Editing a nanobody against a DUF2293 protein

The target is a DUF2293 domain-containing protein from Hyphomicrobiales, possibly a single domain of it: MTTKRQQAIAKALTSTIPRVPYFDAEAIRGAAGSRRMRDLPPATALWLAAVAYIRHAHTDYDTLLDDGYGRDAARFFVVDAINDVLDRWGATRRLEPDATDEGDDLASGRIDDDQE

The starting binder is a nanobody (VHH): QVQLVESGGGLVQAGGSLRLSCAASGRISSDYPAGWYRQAPGKQRELVAAIIRSGSAMYGDFVKGRFTISRGNAKNTVYLQMNSLSVEDTAVYYCAAFVSSGGSTSGGGFGGYTYWGQGTQVTVSS

A model of the two together, with the target as the first chain:
Amino acid sequence: MTTKRQQAIAKALTSTIPRVPYFDAEAIRGAAGSRRMRDLPPATALWLAAVAYIRHAHTDYDTLLDDGYGRDAARFFVVDAINDVLDRWGATRRLEPDATDEGDDLASGRIDDDQE
Amino acid sequence: QVQLVESGGGLVQAGGSLRLSCAASGRISSDYPAGWYRQAPGKQRELVAAIIRSGSAMYGDFVKGRFTISRGNAKNTVYLQMNSLSVEDTAVYYCAAFVSSGGSTSGGGFGGYTYWGQGTQVTVSS
Repeated sequence: MTTKRQQAIAKALTSTIPRVPYFDAEAIRGAAGSRRMRDLPPATALWLAAVAYIRHAHTDYDTLLDDGYGRDAARFFVVDAINDVLDRWGATRRLEPDATDEGDDLASGRIDDDQE
Repeated sequence: QVQLVESGGGLVQAGGSLRLSCAASGRISSDYPAGWYRQAPGKQRELVAAIIRSGSAMYGDFVKGRFTISRGNAKNTVYLQMNSLSVEDTAVYYCAAFVSSGGSTSGGGFGGYTYWGQGTQVTVSS
């Protein structure tokens, strides 16, 4: 049974990233619906979850961290790659290079690095 | 296969300026993220400046507006203009370009690769 919040997240997913592949959509929807994100508006939760998911699953971000780049540099280096994925998924928004880290920590349940 | 070649390093007195250049050999997309790192003896490598496809730039905190990263008109060259140099800026400066694979259709990240230059020595005398 799907809650009203889960329905709002699913609607936000379809409107924001309408061409996201099924398996990616499932992961993003789950993250956006997590308890950590319950106080965020559903569209905000979806956006933050999508960006965090793409960064870890579809860019070399984790490799850059492992290579010692530091988190801020690694985030900066992958902004173009994230936006390329968003473009392929038909996104209505783009990631700005100076976006805050706060939303990413909420979406992933991670602290300032990926070592969870 | 890509090679990055730095030039423009050398000896300069404190307060002076240098312009470092990094030329890419081979075919690299003009869209790749690129940057400058430096390493002084006994210290860890640290970010000096980075630039991405959009032209947005990021600088290390120690730069404090003294340095500027830019791309050349052909976009195969990256520059670092360094002004108001001090002895603390003495280091080997490395050019880096990150050739990202972008997102993968298999749902996992696909490896990108960082290309590093050989480094150019910058020495600031007081």

Residues are numbered sequentially along each chain, not by an antibody scheme. Every structure and every change in binding described here is computed, and none is confirmed by measurement.

The site is mostly helical. Target Phe76 and Phe77 form an aromatic patch that meets binder Pro33 in CDR1 and Ala50, Ile52, Ser56 and Met58 in CDR2. On one side, binder Arg53 reaches the acidic target residues Asp80 and Asp84. On the other, CDR3 and the framework cover target Asp60, Leu64, Asp67 and Tyr69. Each round edits the running best, initially the starting design.

Round 1 makes Ala50Trp + Gly107Leu + Gly108Met, and predicted binding is much weaker. Binder Ala50 rests its methyl group against target Phe76 and Phe77, while the two CDR3 glycines have no steady contact. The variant cannot be placed reliably on the target, so its contacts are unknown. A bulky indole may fit poorly where a methyl sat, though replacing the glycines could also alter the loop. The edits are dropped.

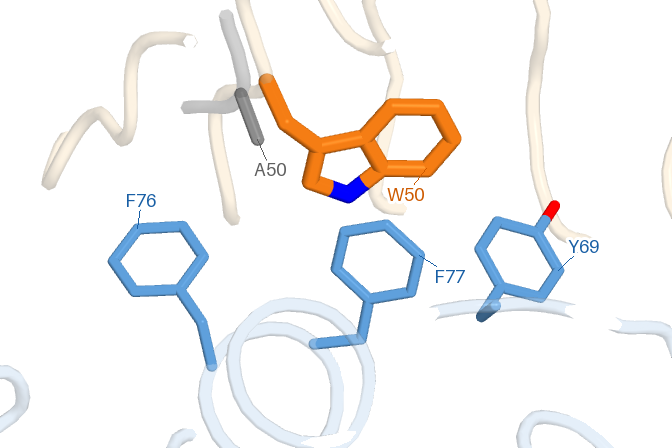
Ala50Trp is shown with target Tyr69, Phe76 and Phe77, with the old side chain gray, the new one orange and target residues blue. Throughout, dashed lines are the polar contacts of just the one model drawn; the text follows the consensus of the predictions, so the two can differ.

Round 2, Ala50Gln + Gly103Glu, gives a poorer predicted binder. Binder Gly103 in CDR3 has no regular partner, which directs suspicion to position 50. Glutamine would bring a longer, polar side chain against the target's phenylalanines, where its amide could be hard to satisfy. The variant's binding geometry is uncertain, and the starting design stays.

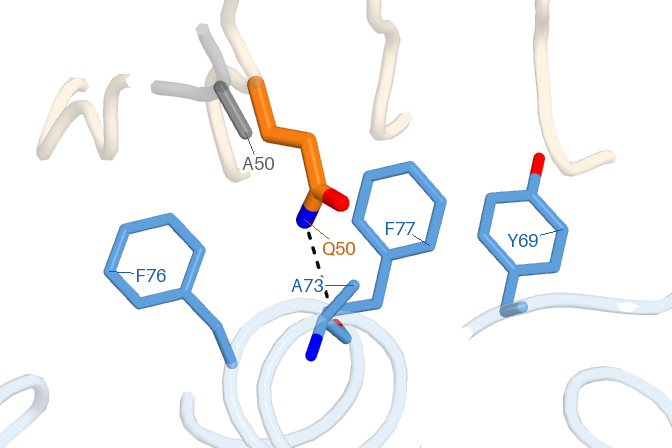
Ala50Gln is shown with target Tyr69, Ala73, Phe76 and Phe77.

Round 3 tries Ile52His + Ser54Arg, and predicted binding is reduced. Binder Ile52 lies against target Phe76, Val79 and Pro97, a nonpolar surface, and its CDR2 neighbour Ser54 just grazes target Asp80. A polar imidazole may suit that surface less well than isoleucine does. With no dependable model of the new complex, the arginine's share is unclear. Neither edit is kept.

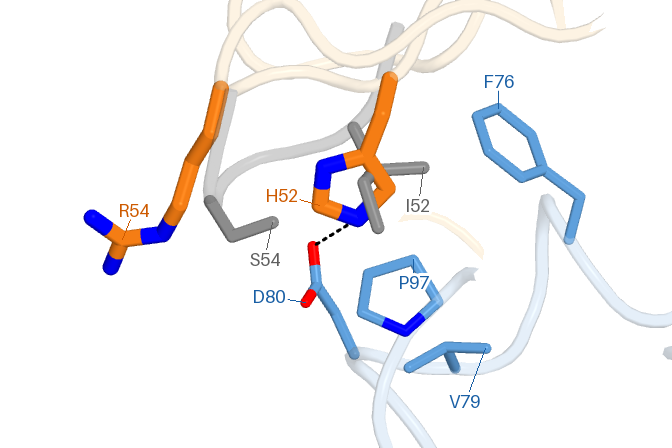
Ile52His + Ser54Arg appears with target Phe76, Val79, Asp80 and Pro97.

In round 4, Ser56Arg + Phe98Ser + Gly103Ser is predicted to be very harmful. Binder Ser56 sits against target Phe76 and Pro97, and Phe98 in CDR3 spans target Asp60, Leu64 and Phe77. Serine at 98 would remove most of that nonpolar contact, while arginine at 56 adds bulk and charge beside a ring. Either could explain why the variant finds no clear placement, and it is discarded.

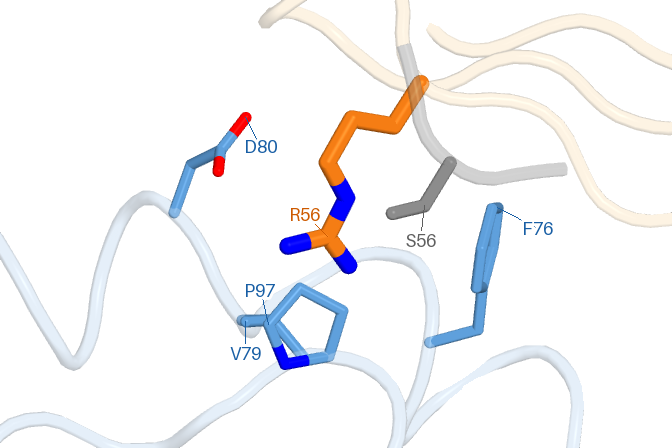
Ser56Arg is drawn with target Phe76, Val79, Asp80 and Pro97.

Round 5, Ile51Val + Phe98Thr + Gly107Leu, is inferior by the score. Binder Ile51 in CDR2 only brushes target Phe76, and Gly107 has no lasting contact, so Phe98 is the main interface residue changed. Threonine may be too short and polar to cover target Leu64, although the model is too uncertain to show this. The running best is unchanged.

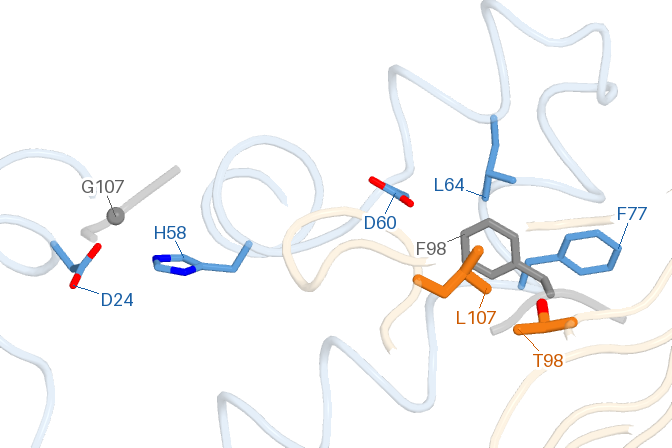
Phe98Thr + Gly107Leu is shown with target Asp24, His58, Asp60, Leu64 and Phe77.

Round 6 makes Ser56Phe + Phe98Met + Phe110Pro, and predicted binding is weaker. Methionine keeps binder position 98 nonpolar but is more flexible, and phenylalanine at 56 needs much more room beside target Phe76 and Pro97. Proline restricts the CDR3 backbone where Phe110 lightly touched target Asp60. The new contacts are unresolved and the three effects cannot be separated. All three edits are dropped.

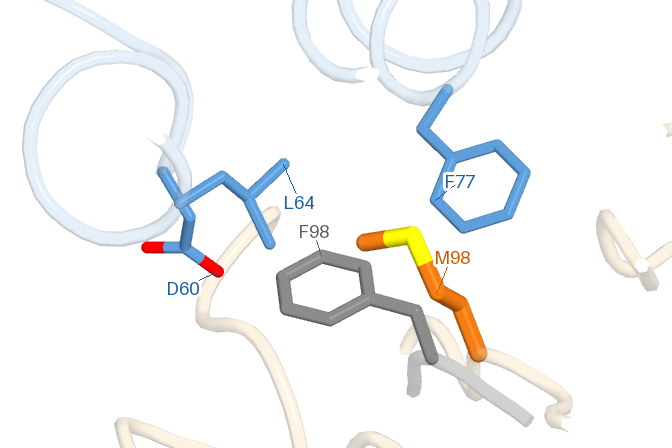
Phe98Met appears with target Asp60, Leu64 and Phe77.

Round 7, Ile52Leu + Met58Ile, yields a far poorer predicted binder. Binder Met58 lies along target Asp72, Ala73 and Phe76, so both edited residues originally meet the Phe76 ring. The replacements stay hydrophobic but branch differently, and the variant has no trustworthy placement. This suggests that shape matters here as well as hydrophobicity, at one position or both. The starting design stands.

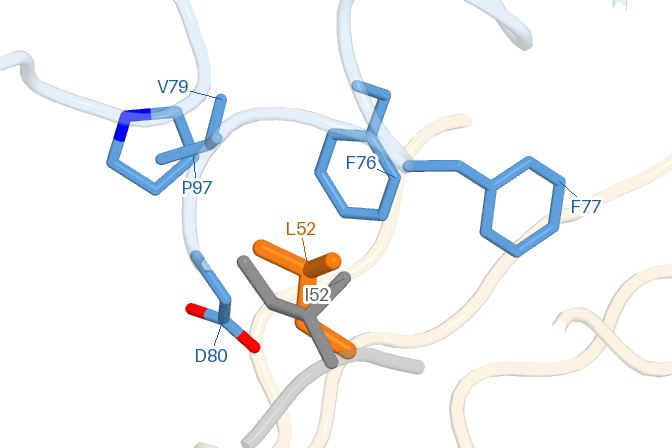
Ile52Leu is drawn with target Phe76, Phe77, Val79, Asp80 and Pro97.

In round 8, Ala50Asn + Ala57Val + Gly102Ser is predicted to be harmful. Binder Ala57 in CDR2 makes only glancing contact with target Phe76, and Gly102 in CDR3 has no steady partner. The variant's position is again unclear, and it is set aside. Three different enlargements of Ala50 have now accompanied losses, consistent with limited room against the aromatic patch, though none was made alone.

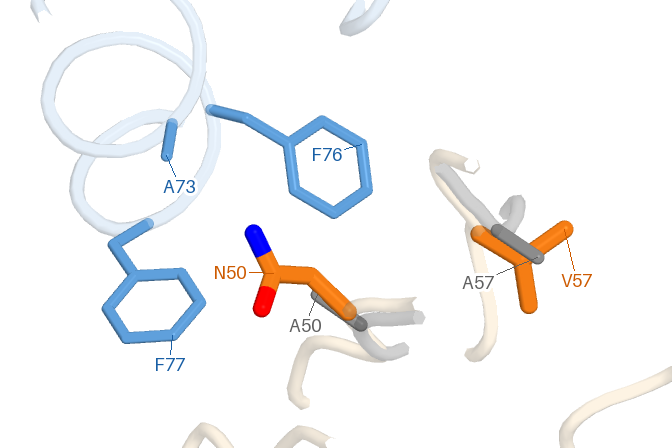
Ala50Asn + Ala57Val is shown with target Ala73, Phe76 and Phe77.

Round 9 tries Arg53Tyr + Met58Tyr + Gly112Ser, and predicted binding is reduced. Binder Arg53 forms a salt bridge with target Asp84 and a backbone hydrogen bond to Asp80, while the backbone of binder Gly112 bonds to target Asp60. Tyrosine cannot supply the charge at 53 and adds bulk at 58, and serine may disturb the CDR3 backbone. No reliable structure distinguishes these possibilities. The edits are not kept.

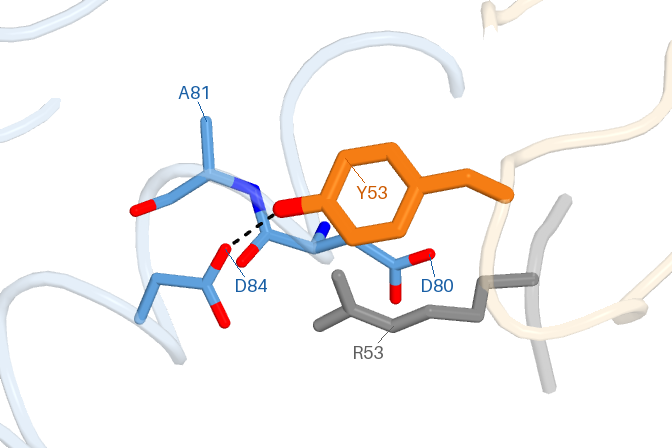
Arg53Tyr appears with target Asp80, Ala81 and Asp84.

Round 10, Arg53Ala + Ala57Asp + Phe98Arg, is far inferior by the score. Alanine gives up the salt bridge to target Asp84, aspartate brings a charge near target Phe76, and arginine replaces a ring that covered target Leu64 and Phe77. Each is a plausible cost, but the variant's own contacts cannot be established. It is discarded.

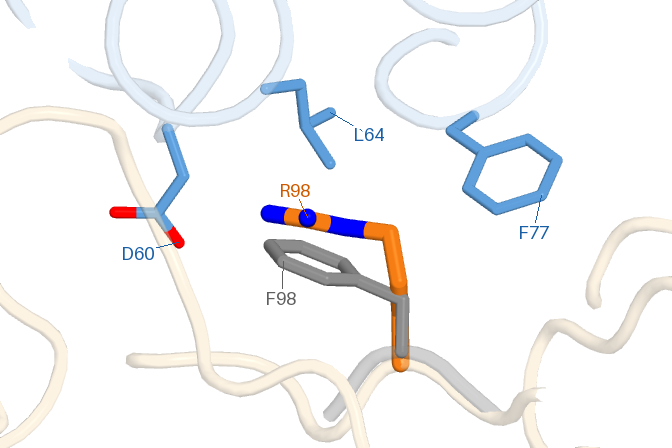
Phe98Arg is shown with target Asp60, Leu64 and Phe77, with the variant laid onto the earlier design's pose.

Round 11 makes Arg53Lys + Ser56Leu, and predicted binding is weaker. Lysine retains the positive charge but is shorter and lacks the guanidinium group that pairs well with a carboxylate such as target Asp84. Leucine, like the earlier replacements of binder Ser56, may crowd target Phe76 and Pro97. The complex is too poorly defined to tell which matters, and the starting design remains the running best.

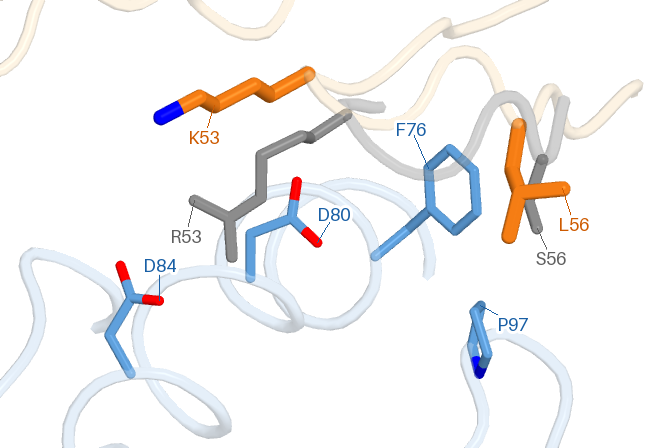
Arg53Lys + Ser56Leu is drawn with target Phe76, Asp80, Asp84 and Pro97.

Round 12 tries Phe110Gly + Tyr113Lys, and predicted binding is improved. Binder Phe110 only skimmed target Asp60, whereas Gly110 hydrogen-bonds to it through the backbone. Position 113, also in CDR3, has no steady contact before or after. Elsewhere, binder Leu47 now meets target Ala73, Ala96 meets target Tyr69, and the backbone of binder Ala97 bonds to that tyrosine. Glycine may free the loop to settle closer, although Lys113 could contribute indirectly. Both edits are carried forward.

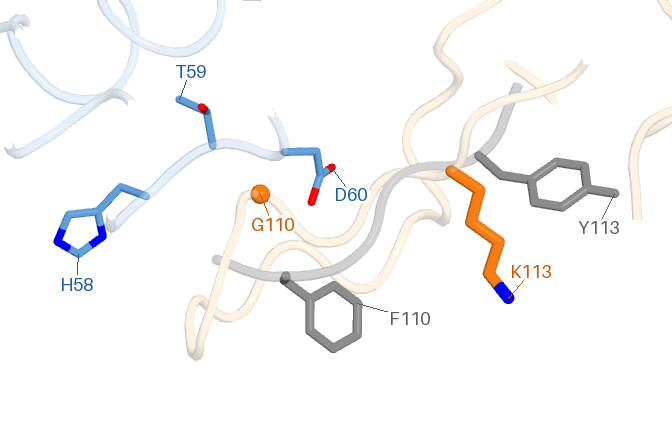
Phe110Gly + Tyr113Lys is shown with target His58, Thr59 and Asp60.

Round 13, Pro33Leu + Tyr115Arg, gives a poorer predicted binder than the new running best. Leucine at binder position 33 still touches target Phe77. In CDR3, however, Tyr115 had a backbone hydrogen bond to target Tyr69, and Arg115 holds no steady contact. Binder Tyr37 also loses its hydrogen bond to Tyr69, and Ala96 its contact there. CDR2 gains contacts with target Asp80 and Ala73, apparently too little to offset the loosening around Tyr69. The edits are dropped.

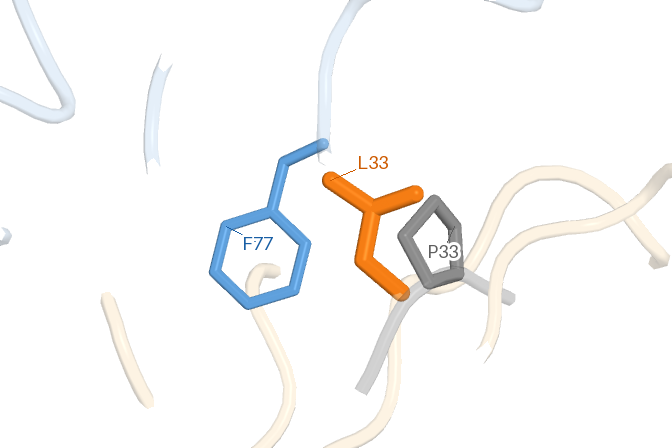
Pro33Leu appears with target Phe77.

Round 14, Phe98Leu + Thr114Ser, is superior by the score. Binder Leu98 keeps the contacts with target Asp60 and Leu64 that phenylalanine has in the running best, so an aromatic ring seems unnecessary. In CDR3, Thr114 touched target Leu64, Asp67 and Tyr69 and hydrogen-bonded to Asp67. Ser114 gives up the Leu64 contact but bonds to both Asp67 and Tyr69. Losing the methyl may let the hydroxyl orient more favorably, though neither edit is tested alone. Both join the running best.

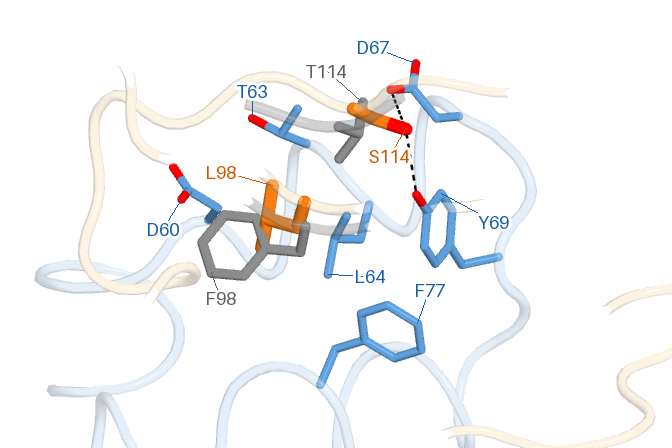
Phe98Leu + Thr114Ser is drawn with target Asp60, Leu64, Asp67, Tyr69 and Phe77.

In round 15, Ile52His + Gly108Arg + Gly109Asp makes predicted binding much weaker. Binder Ile52 now lies against target Phe76, Phe77 and Asp80. Histidine gains a hydrogen bond to Asp80 and reaches target Val79 and Pro97, but leaves Phe77. In CDR3, Arg108 loses the glycine's backbone bond to target Asp60 and only grazes His58, while Asp109 loses the glycine's light contacts. The backbone bonds from binder Gly112 to target Asp60 and from Ala97 to target Tyr69 also go, as does the contact of Ser56 with target Phe76. The glycines may permit a loop shape that larger residues disrupt. The variant is discarded.

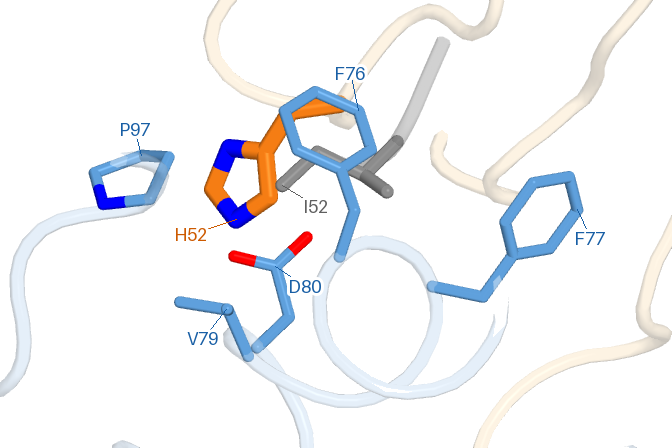
Ile52His is shown with target Phe76, Phe77, Val79, Asp80 and Pro97.

Round 16, Ala57Thr + Met58Lys + Ser100Tyr, gives a better predicted binder. Binder Thr57 brushes target Phe76 as alanine did, and Lys58 keeps methionine's contacts with target Asp72 and Phe76. Its positive charge may suit Asp72, although no salt bridge is modelled. In CDR3, Ser100 has no steady contact by this stage, and Tyr100 just reaches target Asp60. The clearest change lies elsewhere, as binder Gly109 and Gly110 gain hydrogen bonds to target His58, backbone to backbone. The contacts do not reveal which edit is responsible. All three are carried forward.

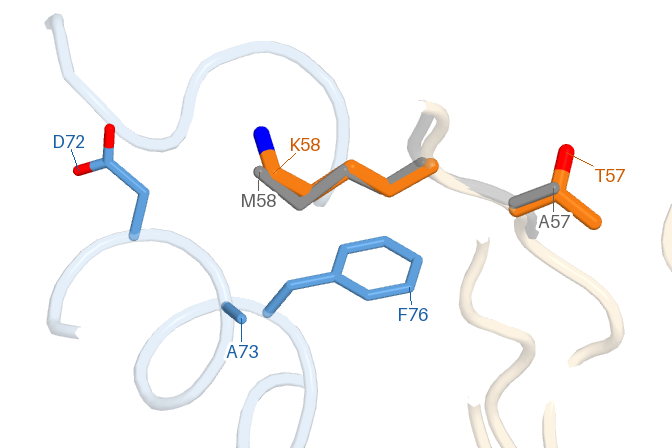
Ala57Thr + Met58Lys appears with target Asp72, Ala73 and Phe76.

Round 17 makes Ala50Trp + Ile51Phe, and predicted binding is greatly reduced. Binder Trp50 still lies against target Phe76 and Phe77, and Phe51 touches Phe76 as lightly as isoleucine did. Binder Ser114 loses its hydrogen bond to target Tyr69, while contacts appear with target Ala73, Asp80 and Arg88, including a salt bridge from binder Arg53 to Asp80. These changes do not explain so large a loss. Strain from the bulkier side chains is possible and would fit the earlier results at position 50. Neither edit is kept.

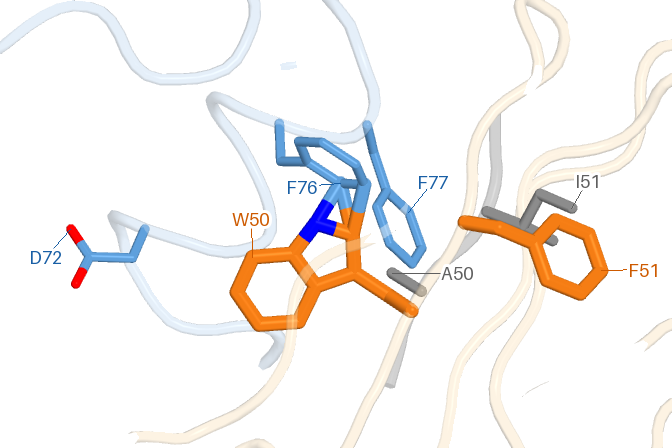
Ala50Trp + Ile51Phe is drawn with target Asp72, Phe76 and Phe77.

In round 18, Pro33Glu + Ser54Arg + Leu98Arg is predicted to be very harmful. Binder Arg54 trades serine's side-chain hydrogen bond to target Asp80 for salt bridges with Asp80 and Asp84, but comes close to target Arg94. Binder Arg98 keeps leucine's contacts and adds a salt bridge with target Asp60. Binder Glu33 still meets target Phe77 but puts a negative charge near Asp80. The backbone bonds from binder Gly110 to target His58 and from Gly111 to target Asp60 are lost. Repulsion, the cost of burying charges and a looser CDR3 may together outweigh the new salt bridges. The edits are dropped.

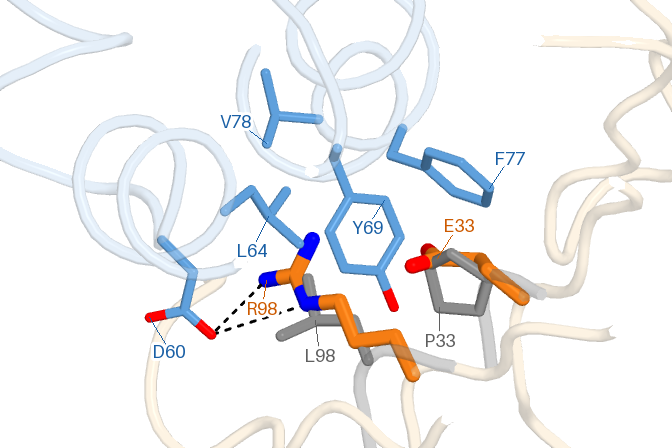
Pro33Glu + Leu98Arg is shown with target Asp60, Leu64, Tyr69 and Phe77.

The overall best is the round 16 design, a far better predicted binder than the start, with a confidently modelled interface. It carries Ala57Thr + Met58Lys + Phe98Leu + Ser100Tyr + Phe110Gly + Tyr113Lys + Thr114Ser.

Its sequence is: QVQLVESGGGLVQAGGSLRLSCAASGRISSDYPAGWYRQAPGKQRELVAAIIRSGSTKYGDFVKGRFTISRGNAKNTVYLQMNSLSVEDTAVYYCAALVYSGGSTSGGGGGGKSYWGQGTQVTVSS

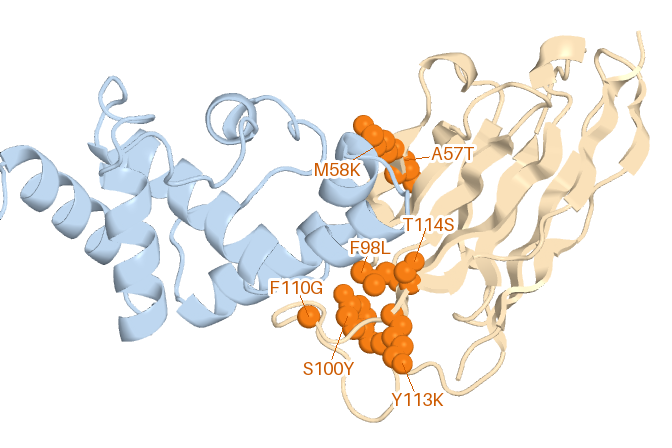
The whole final complex is shown with the target pale blue, the binder pale orange and the side chains that differ from the start as orange spheres.

Because every edit came with others, the preferences of single positions are inferences. Over target Phe76 and Phe77, the predictions favor a compact, closely fitting binder surface: proline at 33, alanine at 50, isoleucine at 52 and a small serine at 56, with a long, unbranched side chain such as lysine at 58. At target Asp80 and Asp84, they favor binder Arg53 for its salt bridge and Ser54 for its hydrogen bonds.

Across the rest of the site, they favor a nonpolar leucine at binder position 98 against target Leu64, and a small hydroxyl at 114 that bonds to target Asp67 and Tyr69. Binder Tyr37, Ala96, Ala97 and Trp116 complete the setting around that tyrosine. Glycines at binder positions 108 to 112 appear to let the CDR3 backbone bond to target His58 and Asp60. The predictions argue against enlarging binder positions 50 and 56, reshaping Ile52, replacing Arg53, putting polar or charged residues at 98, or loading the glycine run with side chains. They also disfavor adding salt bridges when the price is like charges brought together and backbone hydrogen bonds lost.